Q: What is the starting design, and how does it sit on its target?

A: It is an 84-residue minibinder against a Roadblock/LAMTOR2 domain-containing protein from Bacillariophycidae.

Target: MSTAHASGTIPTTVDNANLQELEDTVSRLASHKGVQSVMILNRAGDMLVSRQAGPEAAKFAKQLLETASAYLTSLSEDDEISFLQIRSKQHRELMIAPHEGYLLAVLKR

Starting binder: MSRRRRERIERAFSLLRAARATLAELAREGASEESLEQQLDIVIAFLAALIGRDPEFRRRAARFRAEASRELRRLVRERDRRRQ

Every structure and effect described here comes from computation rather than measurement. The binder lays two helices across the target. On the first, Leu15, Ala19 and Thr22 gather around target Phe83. On the second, Ile42 meets target Leu29, Met95 and Val106, while Phe46 settles among target Ile40, Ala97, His99, Tyr102 and Leu104. Binder Ser35 and Gln39 add hydrogen bonds, and binder Arg11 and Arg53 form salt bridges with target Glu100 and Glu21, respectively.

Q: Suppose we introduce L36A. What happens to binding?

A: Predicted binding increases. Neither leucine nor alanine at this second-helix position keeps hold of the target, and binder Val43 loses contact with target Phe83, so the contacts don't explain the gain. This variant becomes the current lead.

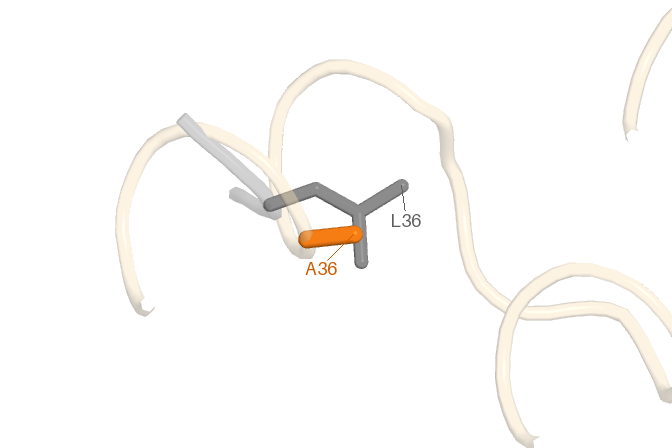
L36A, with no target residue near enough to draw; close-ups show old side chains in gray, new ones in orange and target residues in blue. These views use one predicted model apiece and draw its polar contacts as dashes; the discussion ignores those that don't recur across predictions.

Q: How would binding shift if the binder took on Q39T?

A: It would probably not shift. In the second helix, glutamine hydrogen-bonds to target Gln85 and Glu93. The shorter threonine gives those up, bonds to target Lys108 and still rests against target Met95. The trade appears even, and the current lead keeps Gln39.

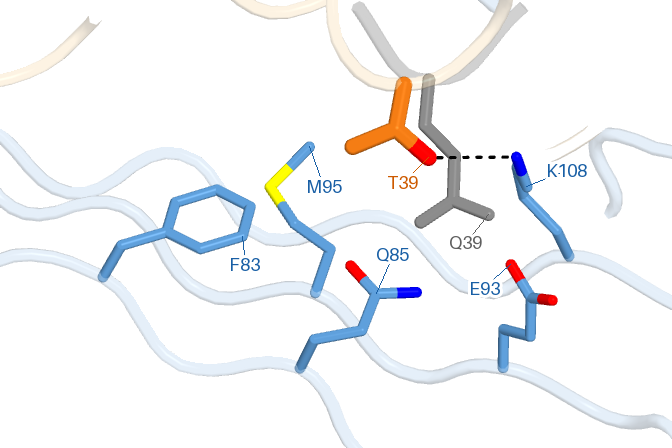
Q39T with target Phe83, Gln85, Glu93, Met95 and Lys108.

Q: What's A31G likely to do to binding?

A: Likely nothing. This residue, in the loop between the helices, only grazes target Arg87 with or without its methyl group. Some nonpolar contacts rearrange elsewhere to little net effect, and Ala31 stays.

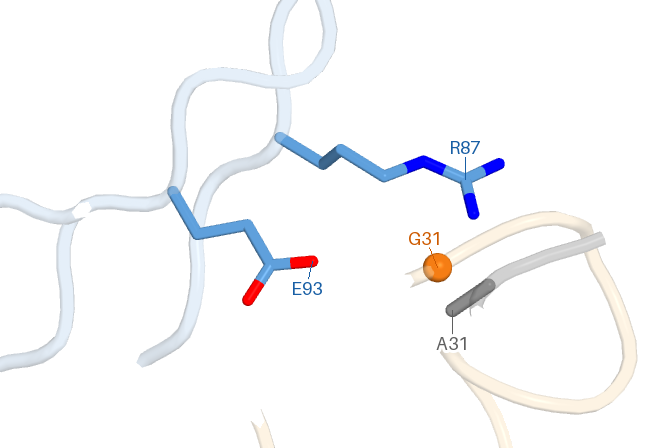
A31G with target Arg87 and Glu93.

Q: And if we introduce G30A next door?

A: Predicted binding decreases. Both residues merely brush target Arg87, and binder Leu23 even gains contact with target Phe83, so the contacts don't account for the loss. The loop may need a backbone shape that glycine adopts more easily. Gly30 stays.

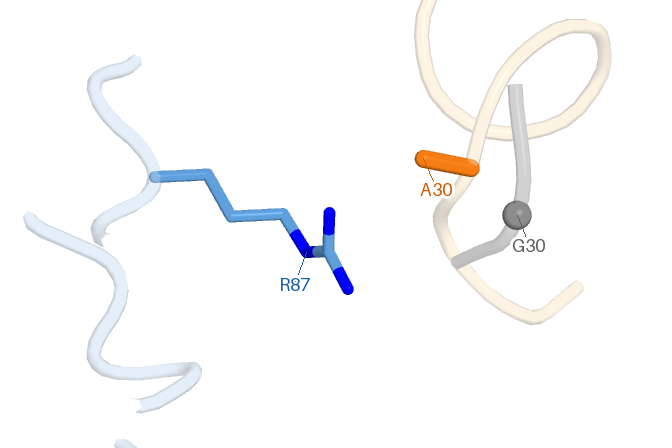
G30A with target Arg87.

Q: How would binding respond to L26S?

A: It would probably strengthen. Near the end of the first helix, leucine leans on target Gln85, whereas serine hydrogen-bonds to it. Binder Leu23 also reaches target Phe83. A small hydroxyl plausibly suits this polar patch better than a bulky hydrocarbon. Ser26 joins the current lead.

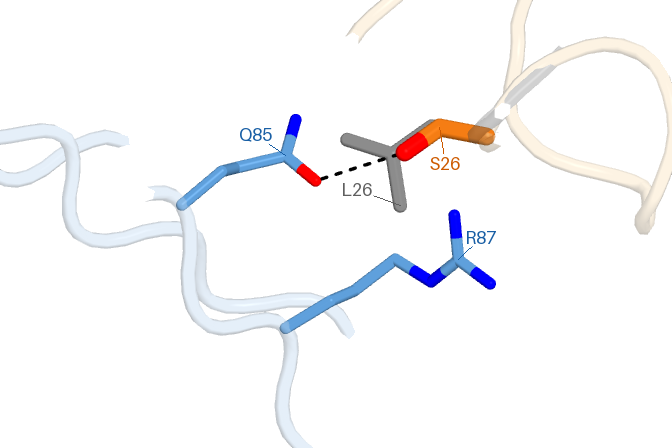
L26S with target Gln85 and Arg87.

Q: What's A24R likely to do?

A: Likely nothing. Neither side chain at this first-helix position engages the target, so the new charge has no partner there. Binder Leu23 slips off target Phe83 at no evident cost. Ala24 stays.

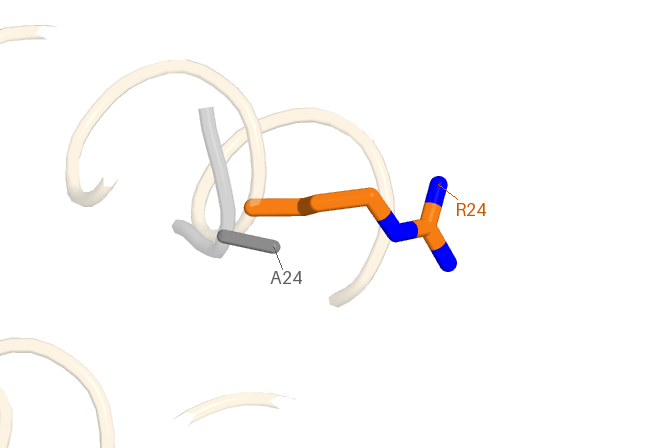
A24R, with no target residue near enough to draw.

Q: Suppose we introduce A45T, L47A and I51L together. What happens?

A: Predicted binding increases. All three lie in the second helix. Thr45 rests against target Leu29, which alanine only skimmed, while Ala47 gives up most of leucine's contact with target His99. Position 51 stays clear of the target. Binder Val43 and Phe46 gain contact with target Phe83 and Ala97, respectively, as binder Leu15 loses both. The second helix may sit more snugly, though no single mutation can take the credit. All three enter the current lead.

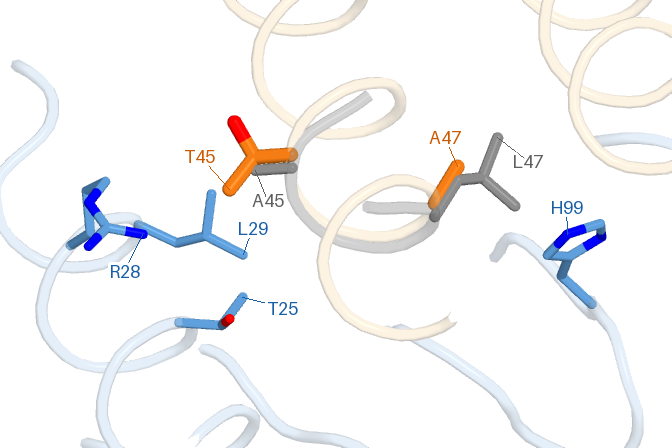
A45T and L47A with target Thr25, Arg28, Leu29 and His99.

Q: How would binding shift with R53N?

A: It would probably hold steady. In the loop after the second helix, arginine forms a salt bridge with target Glu21 but also lies near the like-charged target Arg28. Asparagine hydrogen-bonds to Glu21 instead. Losing an attraction and a repulsion together may cancel out. Arg53 stays.

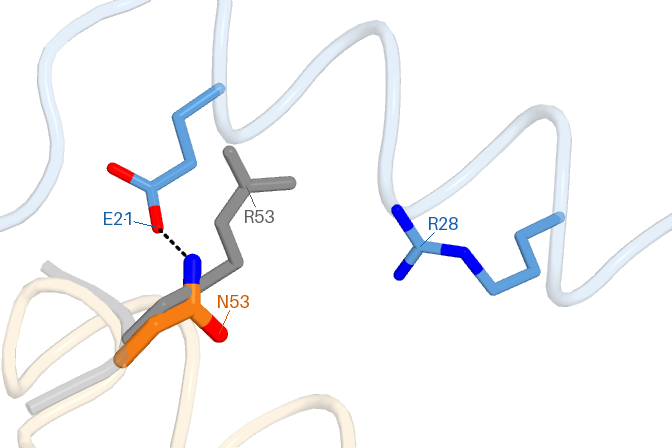
R53N with target Glu21 and Arg28.

Q: What's D41H likely to do to binding?

A: Likely very little. Aspartate at this second-helix position has no lasting partner on the target, while histidine lies against target His32. The added contact brings no clear predicted benefit, and Asp41 stays.

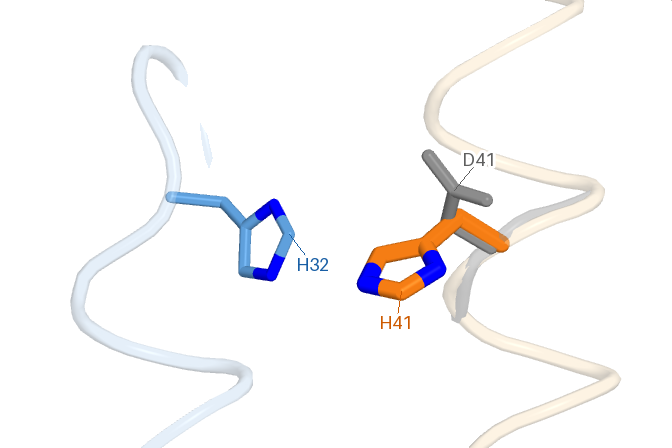
D41H with target His32.

Q: What happens if we introduce S14R, A19V, S26L and T45S?

A: Predicted binding decreases. Binder position 14 remains out of contact, and Val19 touches target Phe83 as alanine did. Leu26 forfeits the hydrogen bonds that serine now makes to target Gln85 and Arg87, and Ser45 loosens the hold on target Leu29. Binder Gln39 and Val43 also lose contacts. The earlier L26S result makes position 26 a suspect, but the blame cannot be divided. None is kept.

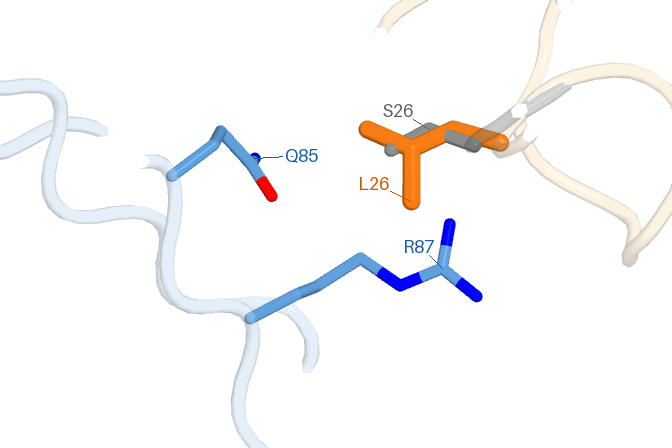
S26L with target Gln85 and Arg87.

Q: How would binding shift if the binder took on E34W?

A: It would likely weaken. At the start of the second helix, glutamate just reaches target Lys33, and tryptophan finds no stable partner. Binder Gln38 and Asp41 gain contact with target His32, so the contacts give no clear explanation. Perhaps the negative charge helps near the lysine, or steadies the helix's first turn. Glu34 stays.

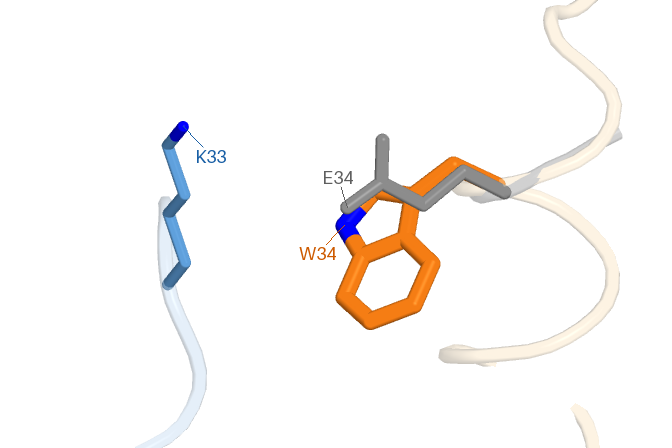
E34W with target Lys33.

Q: What's R53H likely to do?

A: Likely nothing. Histidine touches and hydrogen-bonds to target Glu21, replacing the salt bridge and removing the like-charge encounter with target Arg28. As with asparagine, the salt bridge looks dispensable. The current lead is unchanged.

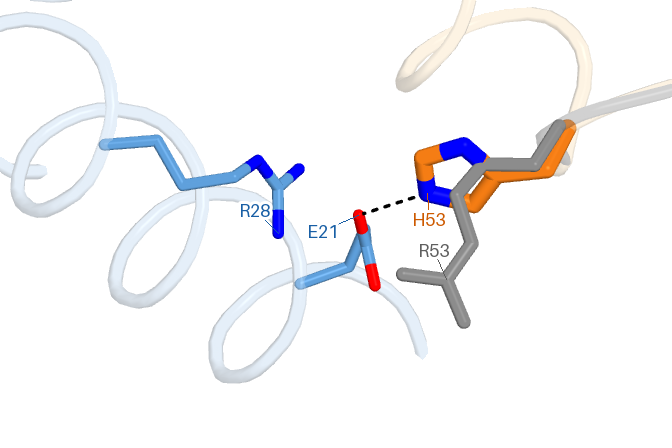
R53H with target Glu21 and Arg28.

Q: Suppose we introduce S26N, I42M, A47T and R53Y. What happens to binding?

A: Predicted binding falls sharply. Binder Asn26 bonds to target Gln85 but misses Arg87. Met42 trades target Met95 for His32, Thr47 makes fuller contact with target His99, and Tyr53 leaves target Glu21. Binder Val43 and Phe46 also lose target Phe83 and Ala97, respectively. A disturbed nonpolar core is a plausible cause, but no mutation is isolated. All four are dropped.

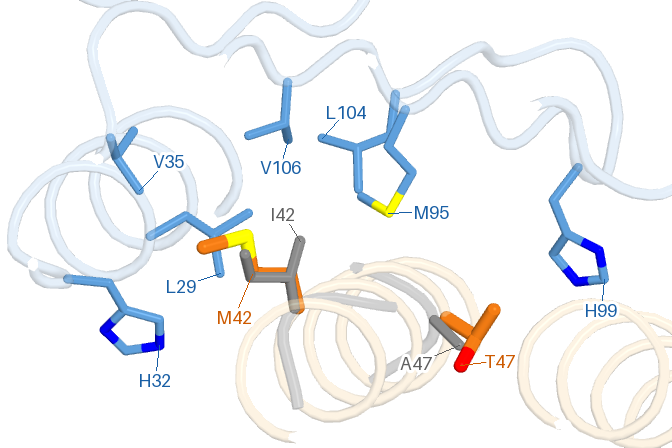
I42M and A47T with target Leu29, His32, Val35, Met95, His99, Leu104 and Val106.

Q: How would binding shift with T22V, Q39T, A47H and R53N?

A: It would probably strengthen. Binder Val22 keeps threonine's contact with target Phe83, now with a wholly nonpolar side chain. Thr39 again swaps target Gln85 and Glu93 for a bond to Lys108. His47 lies against and hydrogen-bonds to target His99, which alanine hardly reached, while Asn53 disengages. Binder Arg8 takes over the salt bridge to target Glu100 from Arg11.

Q39T and R53N each made little difference alone, which points toward Val22, His47 or the combination without settling it. All four enter the current lead.

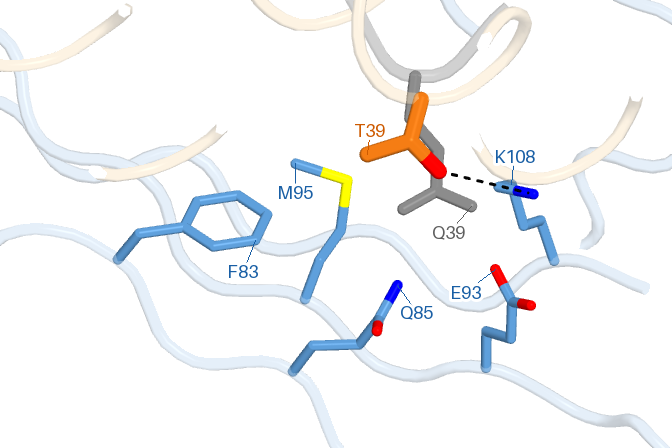
Q39T with target Phe83, Gln85, Glu93, Met95 and Lys108.

Q: What's L51M likely to do to binding?

A: Likely nothing. Binder Leu51 now rests against target His99, and the similarly sized, nonpolar methionine does the same. Binder Val43 loses target Met95 without apparent penalty. Leu51 stays.

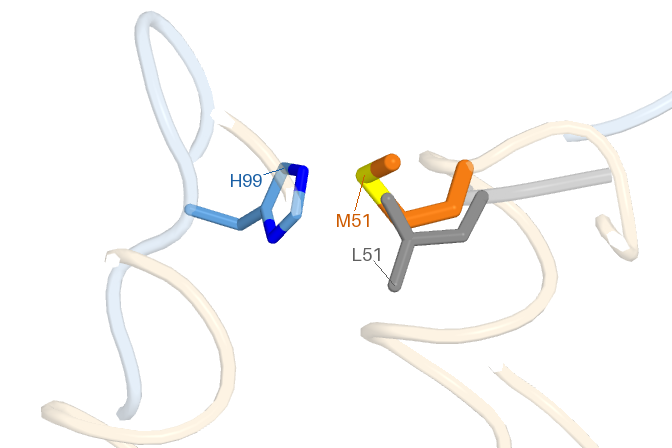
L51M with target His99.

Q: What happens if we introduce L23M, S26L, I42V and L51M?

A: Predicted binding drops steeply. The variant cannot be placed reliably on the target, so its contacts are unknown. In the current lead, binder Leu23 skims target Gln85, Ser26 bonds to target Gln85 and Arg87, Ile42 meets target Leu29, His32 and Lys108, and Leu51 touches target His99. L51M was tolerated alone. Removing the serine's hydroxyl or shortening the isoleucine may matter, but neither is isolated here. None is kept.

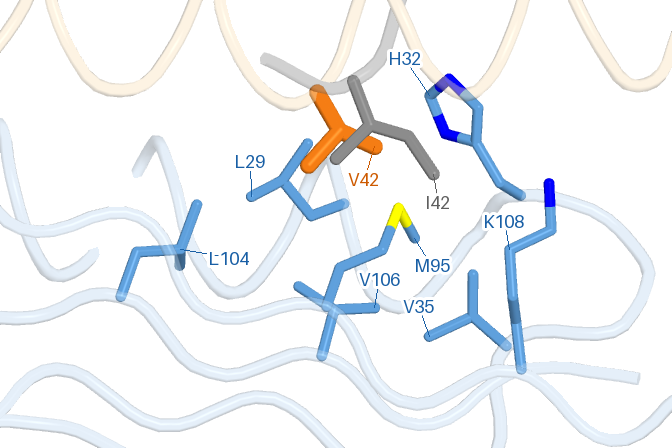
I42V with target Leu29, His32, Val35, Met95, Leu104, Val106 and Lys108.

Q: How would binding shift if the binder took on A19L?

A: It would likely weaken greatly. Binder Ala19 sits directly against target Phe83, and with leucine no dependable bound arrangement emerges. There may be room for little more than a methyl group, which also fits valine's presence here in an earlier variant predicted to be weaker. Ala19 stays.

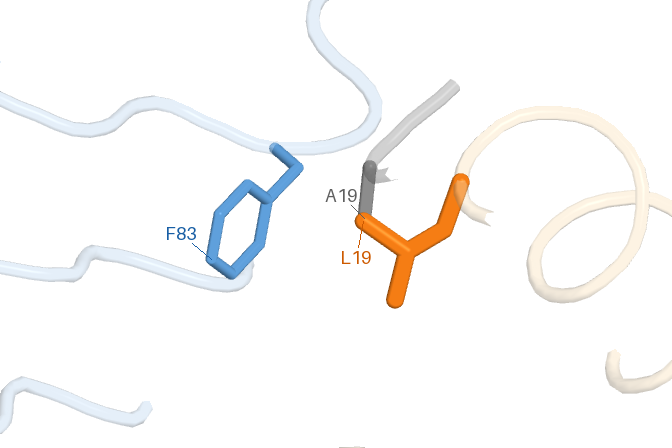
A19L with target Phe83.

Q: Which design comes out best overall?

A: The current lead, which differs from the start by T22V, L26S, L36A, Q39T, A45T, L47H, I51L and R53N. It is predicted to bind far better than the starting design, and its interface is modelled with confidence.

Final binder: MSRRRRERIERAFSLLRAARAVLAESAREGASEESAEQTLDIVITFHAALLGNDPEFRRRAARFRAEASRELRRLVRERDRRRQ

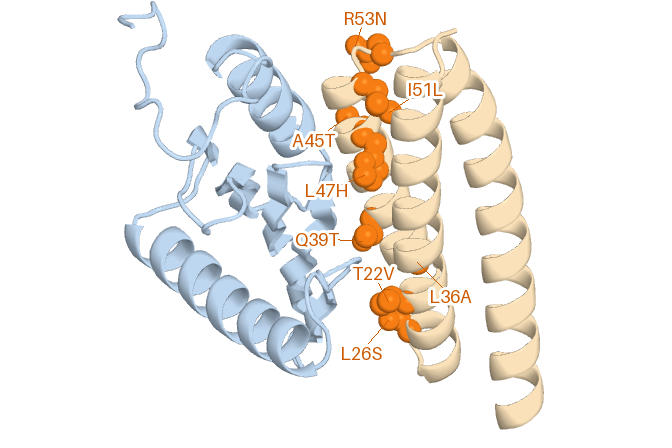
The whole final complex, with the target in pale blue, the binder in pale orange and the side chains that differ from the start as orange spheres.

Q: So what does this target want from a binder?

A: The predictions favor a closely fitted nonpolar core. Binder Ala19 and Val22 meet target Phe83, and position 19 appears to need a small side chain. Binder Ile42 and Thr45 cover target Leu29, and Val43 meets target Met95 and Ala97. Binder Phe46 sits among target Ile40, His99, Tyr102 and Leu104, with Leu50 alongside, although Val43, Phe46 and Leu50 are never varied.

Around that core, they favor compact polar partners, most clearly binder Ser26 for target Gln85 and Arg87. Binder Ser35, Gln38 and Thr39 bond to target Lys108, though glutamine serves about as well at 39. Binder His47 pairs with target His99, a benefit seen only in combination, and Arg8 supplies a salt bridge to target Glu100. Alanine is preferred to leucine at binder position 36, for reasons the contacts don't reveal.

The predictions argue against leucine at binder positions 19 and 26, alanine at 30 and tryptophan at 34. Replacing Ile42 deserves caution, since both variants that do so fare far worse, albeit with other mutations present. The single changes at binder positions 24, 31, 41, 51 and 53 make little difference, so an extra contact or a salt bridge is not in itself a sign of stronger predicted binding.